# Side-chain substitutions in a nanobody designed against an HPt domain protein

The starting design is a nanobody (VHH) that sits across two helical stretches and an adjoining loop of its target, an HPt domain-containing protein from Spongiibacteraceae. All structures and binding effects described here are computed rather than measured.

Target sequence: MSERELNEKPSVDAQLATLQAEYIANLYERVLPVLSLWQDYIASDYSPELLRDVYRKVHAIAGTSSILNVKPIDRLSNQVQIKIQTVLQAADIETTLIAEIGLTLNEILDVAKSGDINAPPINLNT

Starting design: QVQLVESGGGLVRTGGSLRLSCAASGSSLTTYNVKWYRQAPGLQREWIATITIDDKLFYASSVEGRFTGSRENEETVYLYLNNLEPEDTAVYYCEVITFFAIRSYWGQGTQVTVSS

Modelled complex:
């Protein structure tokens, strides 16, 4: 058994758990700018450029949450992405849909603030 | 429920100034974005300015540099109208809207008339 084998890095599972924990610990700080942009979108009388900025940030959160198995954020951020795409494709602003997006973004923020997030271990198979 | 009253409108000459007020009756505005609109006869209502919950200011290009919003206190927001032109003649409305739900409340409006 080589000396290198005796000094190997943490297992893949341990490394993934560390990444998951670090992501959760910083999630609130990642979500705050999304809420700020959402407010600017409403305040600017629905600027499409600002909504695209919101979409890009939510997309990044959705992608990372999916990979790191942060289930509530993965689910909620994907819902937001779909609704934002609908708004961007529509001819007119639908105020009910705008309200649904805002409420869902706030739910993401509340979950991120709690720190007690349902994030099961990442399972890569044997 | 929020009841809003706009005031401060009137007749003014070109180049004049007015201060419009949006006041909530017995309610706080600190949890609302306050948006200003105007509607000239025969035209659609036009958004002109917003003061956000955190005091950020947004303006339509048609009024930027001439109009200024401010939050006076928990119940009142002002819109300062400077260098008024006849094209600014309209009924001015405020709308308040919550951050979490798109639920808006409107006042009855205040008339601004700019004579040449």

Numbering is sequential along each chain and follows no antibody scheme. The binder's Lys35 and Lys56 form salt bridges with target Asp45 and Asp40, respectively, while its Lys35 and Thr50 hydrogen-bond to the backbone of target Ile42 and Ala43. Binder Trp47 and Phe58 lie against the same region. In CDR3, Phe99 meets target Leu35 and Gln39, Phe100 meets target Asn106, and Ile102 rests on target Thr95, Ile98 and Ala99.

Each step modifies the best design so far, called the parent sequence.

## 1. I97Y

The predicted consequence of I97Y for complex formation is a large gain. In CDR3, Ile97 only grazes target Ile42, whereas tyrosine settles against it. The longer aromatic side chain probably covers hydrophobic surface that isoleucine leaves exposed. Tyr97 enters the parent sequence.

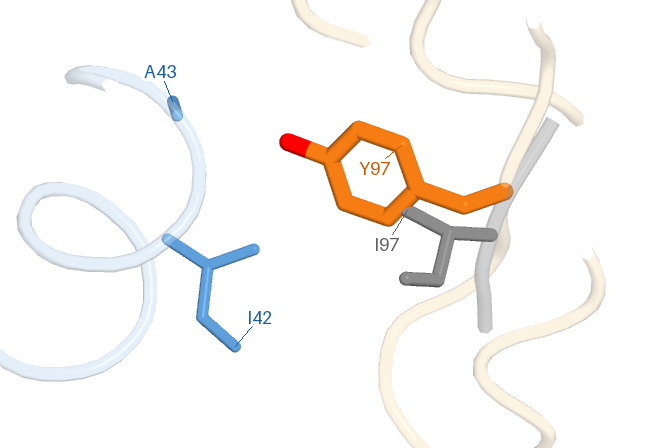
I97Y beside target Ile42 and Ala43, with the old side chain gray, the new one orange and target residues blue. The close-ups each come from a single predicted structure, whose polar contacts are dashed; the description keeps to bonds found in a majority of the models.

## 2. T50I, Y97D and F100Y

What T50I, Y97D and F100Y do is sharply reduce predicted binding, leaving no reliable model of the complex. Isoleucine lacks the hydroxyl with which CDR2's Thr50 can bond to target Ala43, aspartate brings charge toward target Ile42, and tyrosine adds a hydroxyl near target Asn106. Any could contribute, and none is kept.

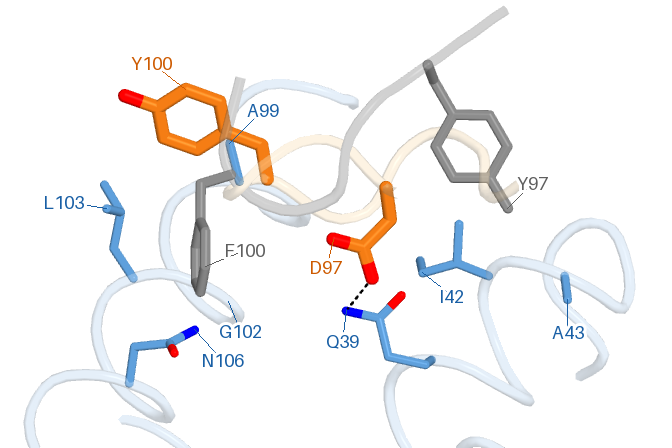
F100Y and Y97D near target Ile42, Ala43 and Asn106.

## 3. F99Y and F100R

The model indicates severely impaired binding for F99Y with F100R, and cannot place the variant with confidence. Both CDR3 phenylalanines, which meet target Leu35, Gln39 and Asn106, give way to more polar residues. Burying these may be costly, though their effects cannot be separated. The parent sequence stands.

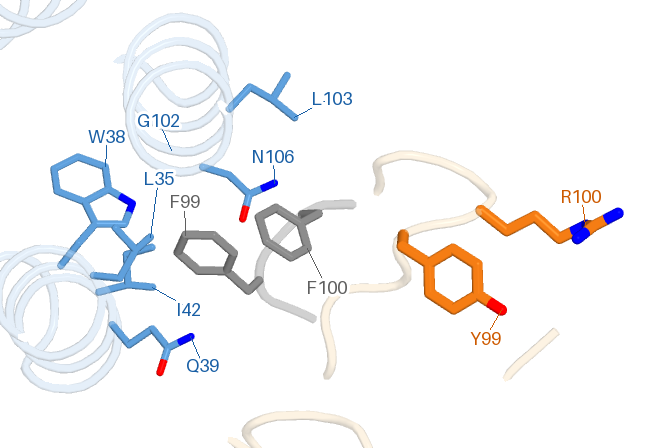
F99Y and F100R laid onto the parent's pose, near target Leu35, Gln39 and Asn106.

## 4. N33L

N33L is a predicted setback. In CDR1, Asn33 makes no lasting contact, while leucine reaches target Gln39 and Ile42. Binder Thr52 and the Ile53 backbone also engage Gln39. These additions do not explain the loss, although Leu33 may compete with Tyr97 for room at Ile42. Asn33 stays.

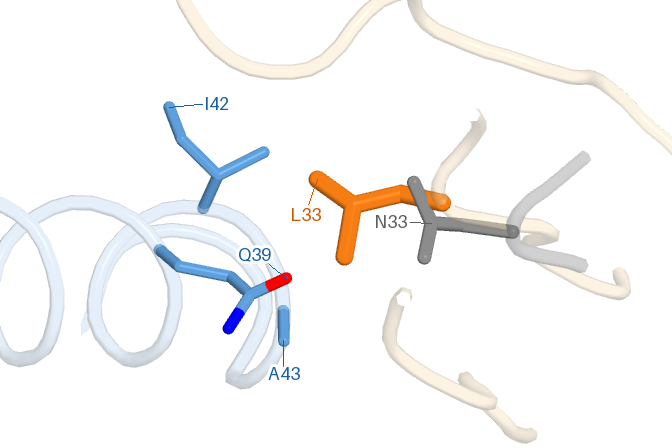
N33L beside target Gln39, Ile42 and Ala43.

## 5. I102V

The I102V mutant should bind about as avidly as the parent sequence. With Tyr97 present, this CDR3 isoleucine only brushes target Ala99, and valine does likewise, so the missing methylene apparently matters little. The substitution is not adopted.

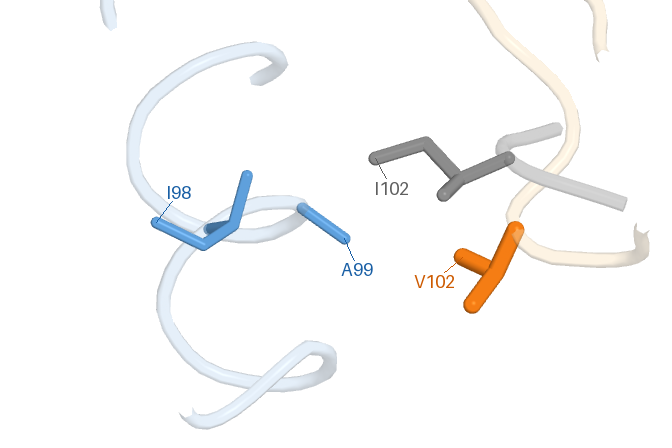
I102V beside target Ile98 and Ala99.

## 6. V34T, F99L and I102V

V34T, F99L and I102V together bring a predicted gain. Position 34, in CDR1, makes no sustained contact as either residue. Leu99 keeps target Gln39 but relinquishes Leu35, and Val102 now rests on target Leu103. A smaller residue at 99 may let CDR3 settle differently, but no single substitution can be credited. All three are carried forward.

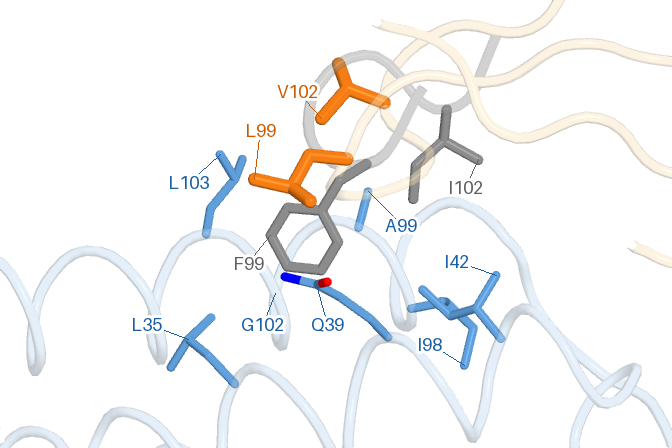
F99L and I102V near target Leu35, Gln39, Ala99 and Leu103.

## 7. F58Y, F100D and V102G

F58Y, F100D and V102G greatly reduce predicted binding, and no dependable pose emerges. In the parent sequence, Phe58 of CDR2 covers target Asp40, Ala43 and Ser44, Phe100 spans target Leu35, Gly102 and Asn106, and Val102 meets target Leu103. Aspartate and glycine strip hydrophobic bulk from CDR3, a plausible cause, though the added hydroxyl at 58 may also matter. All are discarded.

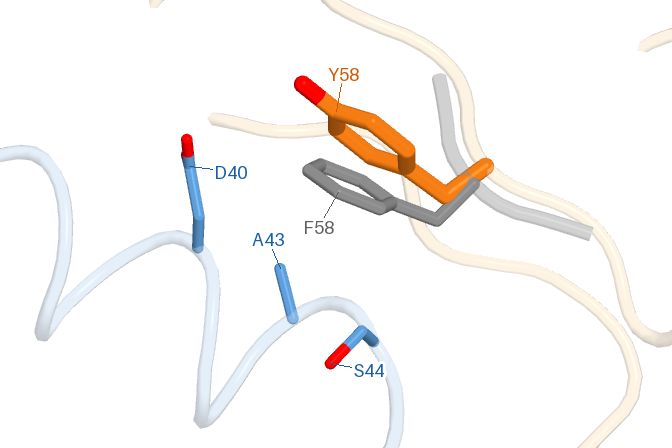
F58Y laid onto the parent's pose, beside target Asp40, Ala43 and Ser44.

## 8. N33L

On the updated parent sequence, the model gives impaired binding for N33L. Unlike asparagine, leucine contacts target Gln39, Ile42 and Ala43, and binder Thr52 and Asp54 join in at Gln39. However, binder Ala101 leaves Ile42 and Val102 leaves target Leu103, suggesting that CDR3 is displaced. Asn33 is retained.

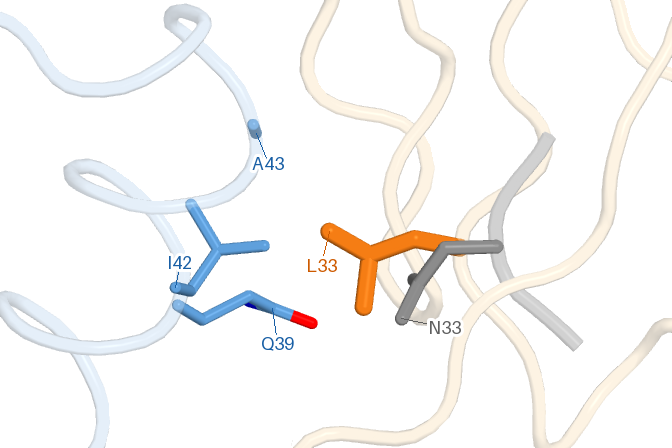
N33L with target Gln39, Ile42 and Ala43.

## 9. Y97V

Y97V amounts to a major predicted setback. Tyrosine lies against target Ile42, but the short valine makes no persistent contact. With Asn33 also out of contact, part of Ile42 is presumably left uncovered. Tyr97 remains.

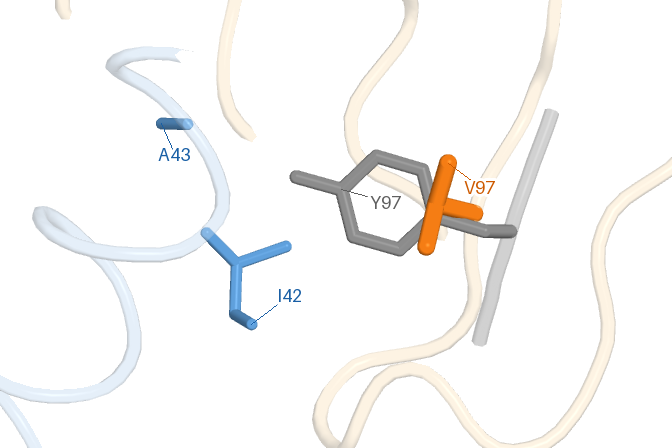
Y97V beside target Ile42 and Ala43.

## 10. Y97F, L99Y and A101D

The mutant bearing Y97F, L99Y and A101D should bind less avidly than the parent sequence. Phe97 preserves contact with target Ile42, and Tyr99 touches it as well as target Gln39. Asp101, however, loses alanine's contact with Ile42, and Val102 parts from target Leu103. A carboxylate suits this nonpolar surface poorly, but its role is not isolated. None is kept.

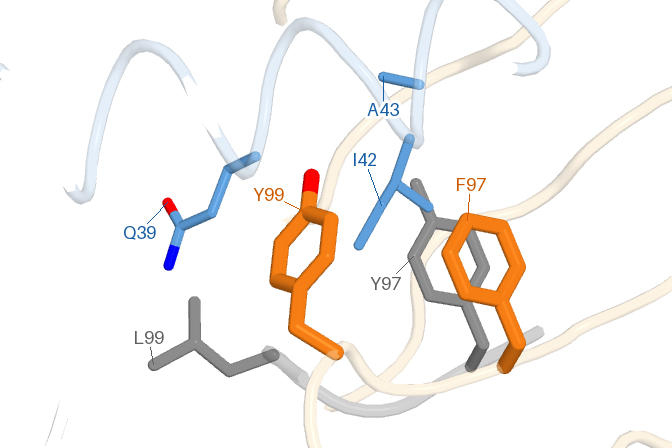
L99Y and Y97F near target Gln39, Ile42 and Ala43.

## 11. L99I

L99I makes essentially no predicted difference to complex formation. Isoleucine lies against target Gln39 as leucine does and adds a backbone hydrogen bond to it, with no evident benefit. Either aliphatic isomer seems acceptable, and Leu99 stays.

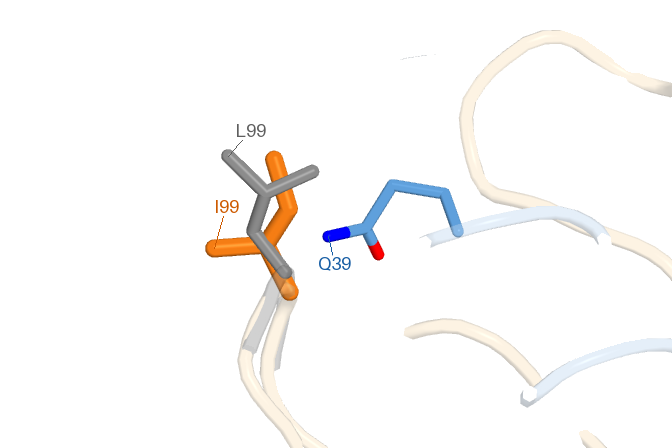
L99I beside target Gln39.

## 12. F58G

F58G drastically reduces predicted binding, and the model finds no trustworthy arrangement of the complex. Glycine removes the ring that covers target Asp40, Ala43 and Ser44, and may also loosen the binder's backbone. As the only change, it marks Phe58 as a likely anchor, and the parent sequence keeps it.

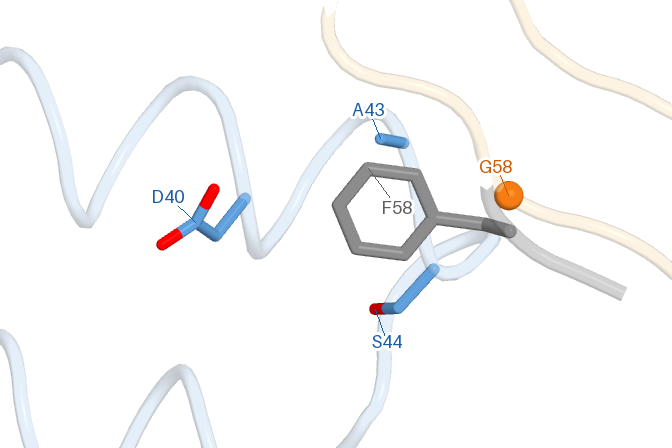
F58G beside target Asp40, Ala43 and Ser44.

## 13. T30S and N33L

Modelling T30S with N33L yields impaired binding. CDR1 position 30 stays clear of the target as either residue. Leu33 reaches target Gln39 and Ile42, binder Thr52 and Asp54 engage Gln39, and the Leu99 backbone bonds to target Trp38. Yet Ala101 and Val102 lose their contacts as in step 8, so serine evidently offers no remedy. Neither substitution is adopted.

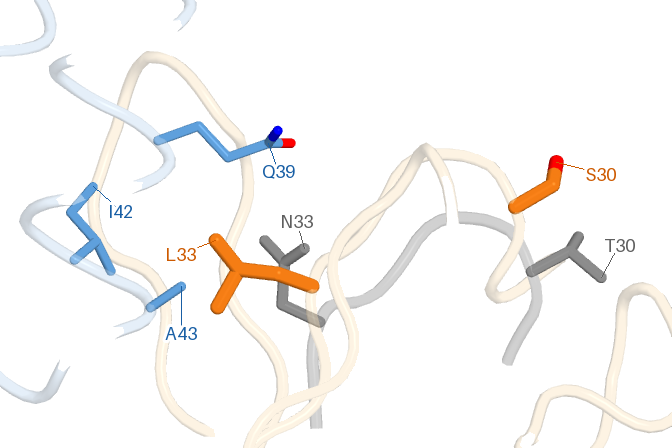
N33L and T30S, with target Gln39, Ile42 and Ala43.

## 14. F58Y, L99R and F100W

F58Y, L99R and F100W add up to a large predicted setback. Tyr58 keeps phenylalanine's contacts and hydrogen-bonds to target Asp40. Arg99 remains on target Gln39 and gains a backbone hydrogen bond, while Trp100 extends phenylalanine's footprint to target Trp38 and Gln39. The contacts do not account for the result; buried charge or excess bulk might. The parent sequence is unchanged.

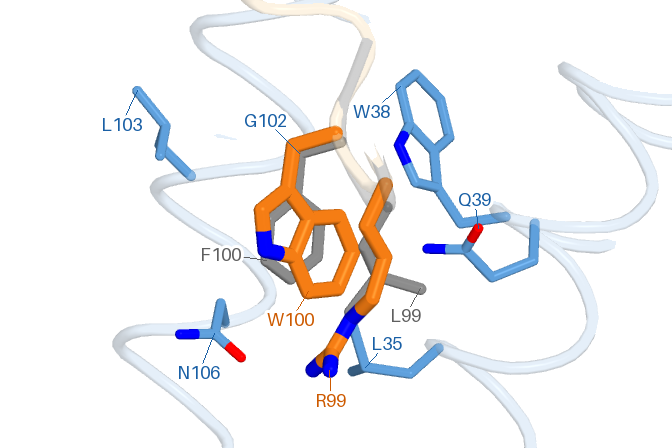
F100W and L99R near target Leu35, Trp38, Gln39 and Asn106.

## 15. N33L and Y97V

The double mutant N33L and Y97V should bind more avidly than the parent sequence. Leu33 covers target Gln39, Ile42 and Ala43, while Val97 only skims Ile42. Binder Thr52, Ile53 and Asp54 engage Gln39, although Ala101 and Val102 again give up Ile42 and Leu103.

Each substitution alone is unfavorable in this same parent (steps 8 and 9), so the benefit belongs to the pair. A reasonable inference is that Ile42 needs one substantial hydrophobic partner from these two positions: valine makes room for leucine, which replaces the cover tyrosine provided. Both are carried forward.

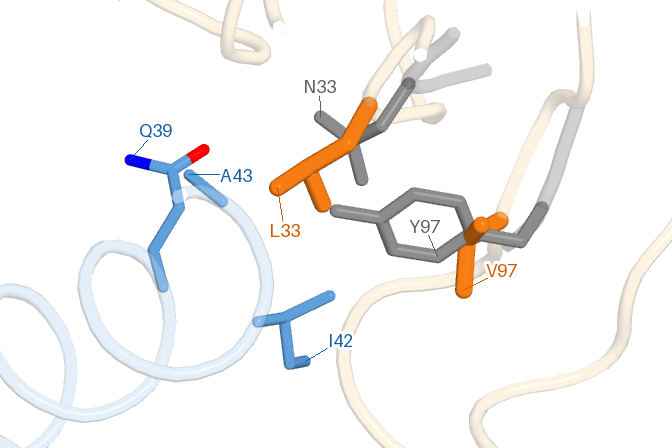
N33L and Y97V beside target Gln39, Ile42 and Ala43.

## 16. L33R, T52I and L99D

L33R, T52I and L99D strongly reduce predicted binding, with no credible pose remaining. Charges replace Leu33, which covers target Gln39, Ile42 and Ala43, and Leu99, which lies against target Trp38 and Gln39. Position 52 also loses its hydroxyl beside Gln39. Burying charge is a likely penalty, though the causes are confounded. None is retained.

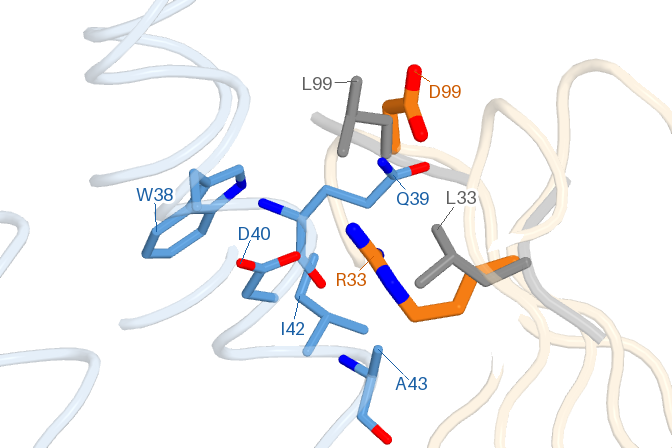
L33R and L99D laid onto the parent's pose, near target Trp38, Gln39 and Ile42.

## The final design

The best design comes from step 15 and differs from the start by N33L, V34T, I97V, F99L and I102V. Its interface is modelled with confidence, and its predicted binding is far better than the starting design's.

Final sequence: QVQLVESGGGLVRTGGSLRLSCAASGSSLTTYLTKWYRQAPGLQREWIATITIDDKLFYASSVEGRFTGSRENEETVYLYLNNLEPEDTAVYYCEVVTLFAVRSYWGQGTQVTVSS

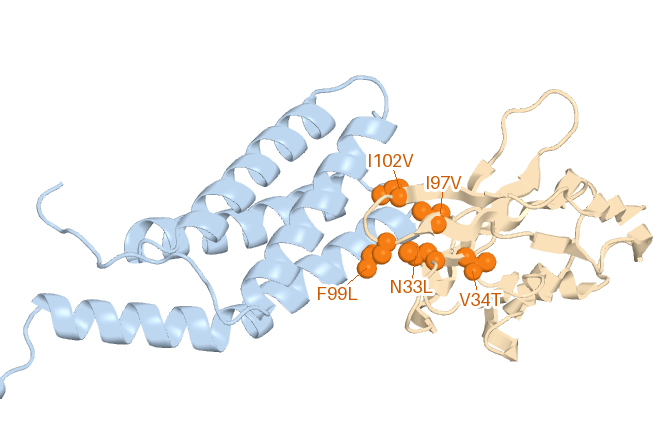
The whole final complex, with the target pale blue, the binder pale orange and side chains that differ from the start as orange spheres.

## What the target asks of a binder

The predictions favor hydrophobic cover of target Ile42, from either binder Leu33 with a small Val97 or Tyr97 with Asn33, the former preferred. They also favor retaining Phe58 over target Asp40, Ala43 and Ser44. In CDR3, the best design places an aliphatic residue at 99 against target Trp38 and Gln39, Phe100 against target Leu35, Gly102 and Asn106, and the small nonpolar Ala101 and Val102 against target Leu103, Ile98 and Ala99.

Polar contacts complete the modelled interface. Binder Lys35 and Lys56 pair with target Asp45 and Asp40, Thr50 bonds to the target's Ala43 backbone, and Asp54 and the Ile53 backbone bond to target Gln39, although none is tested individually.

The predictions argue against combining Leu33 with Tyr97, shrinking Tyr97 without compensation, or removing the ring at 58. Every variant introducing charge at 33, 97, 99, 100 or 101 also fares worse, though always alongside other changes. Above all, they favor side chains that fit together over a mere accumulation of contacts.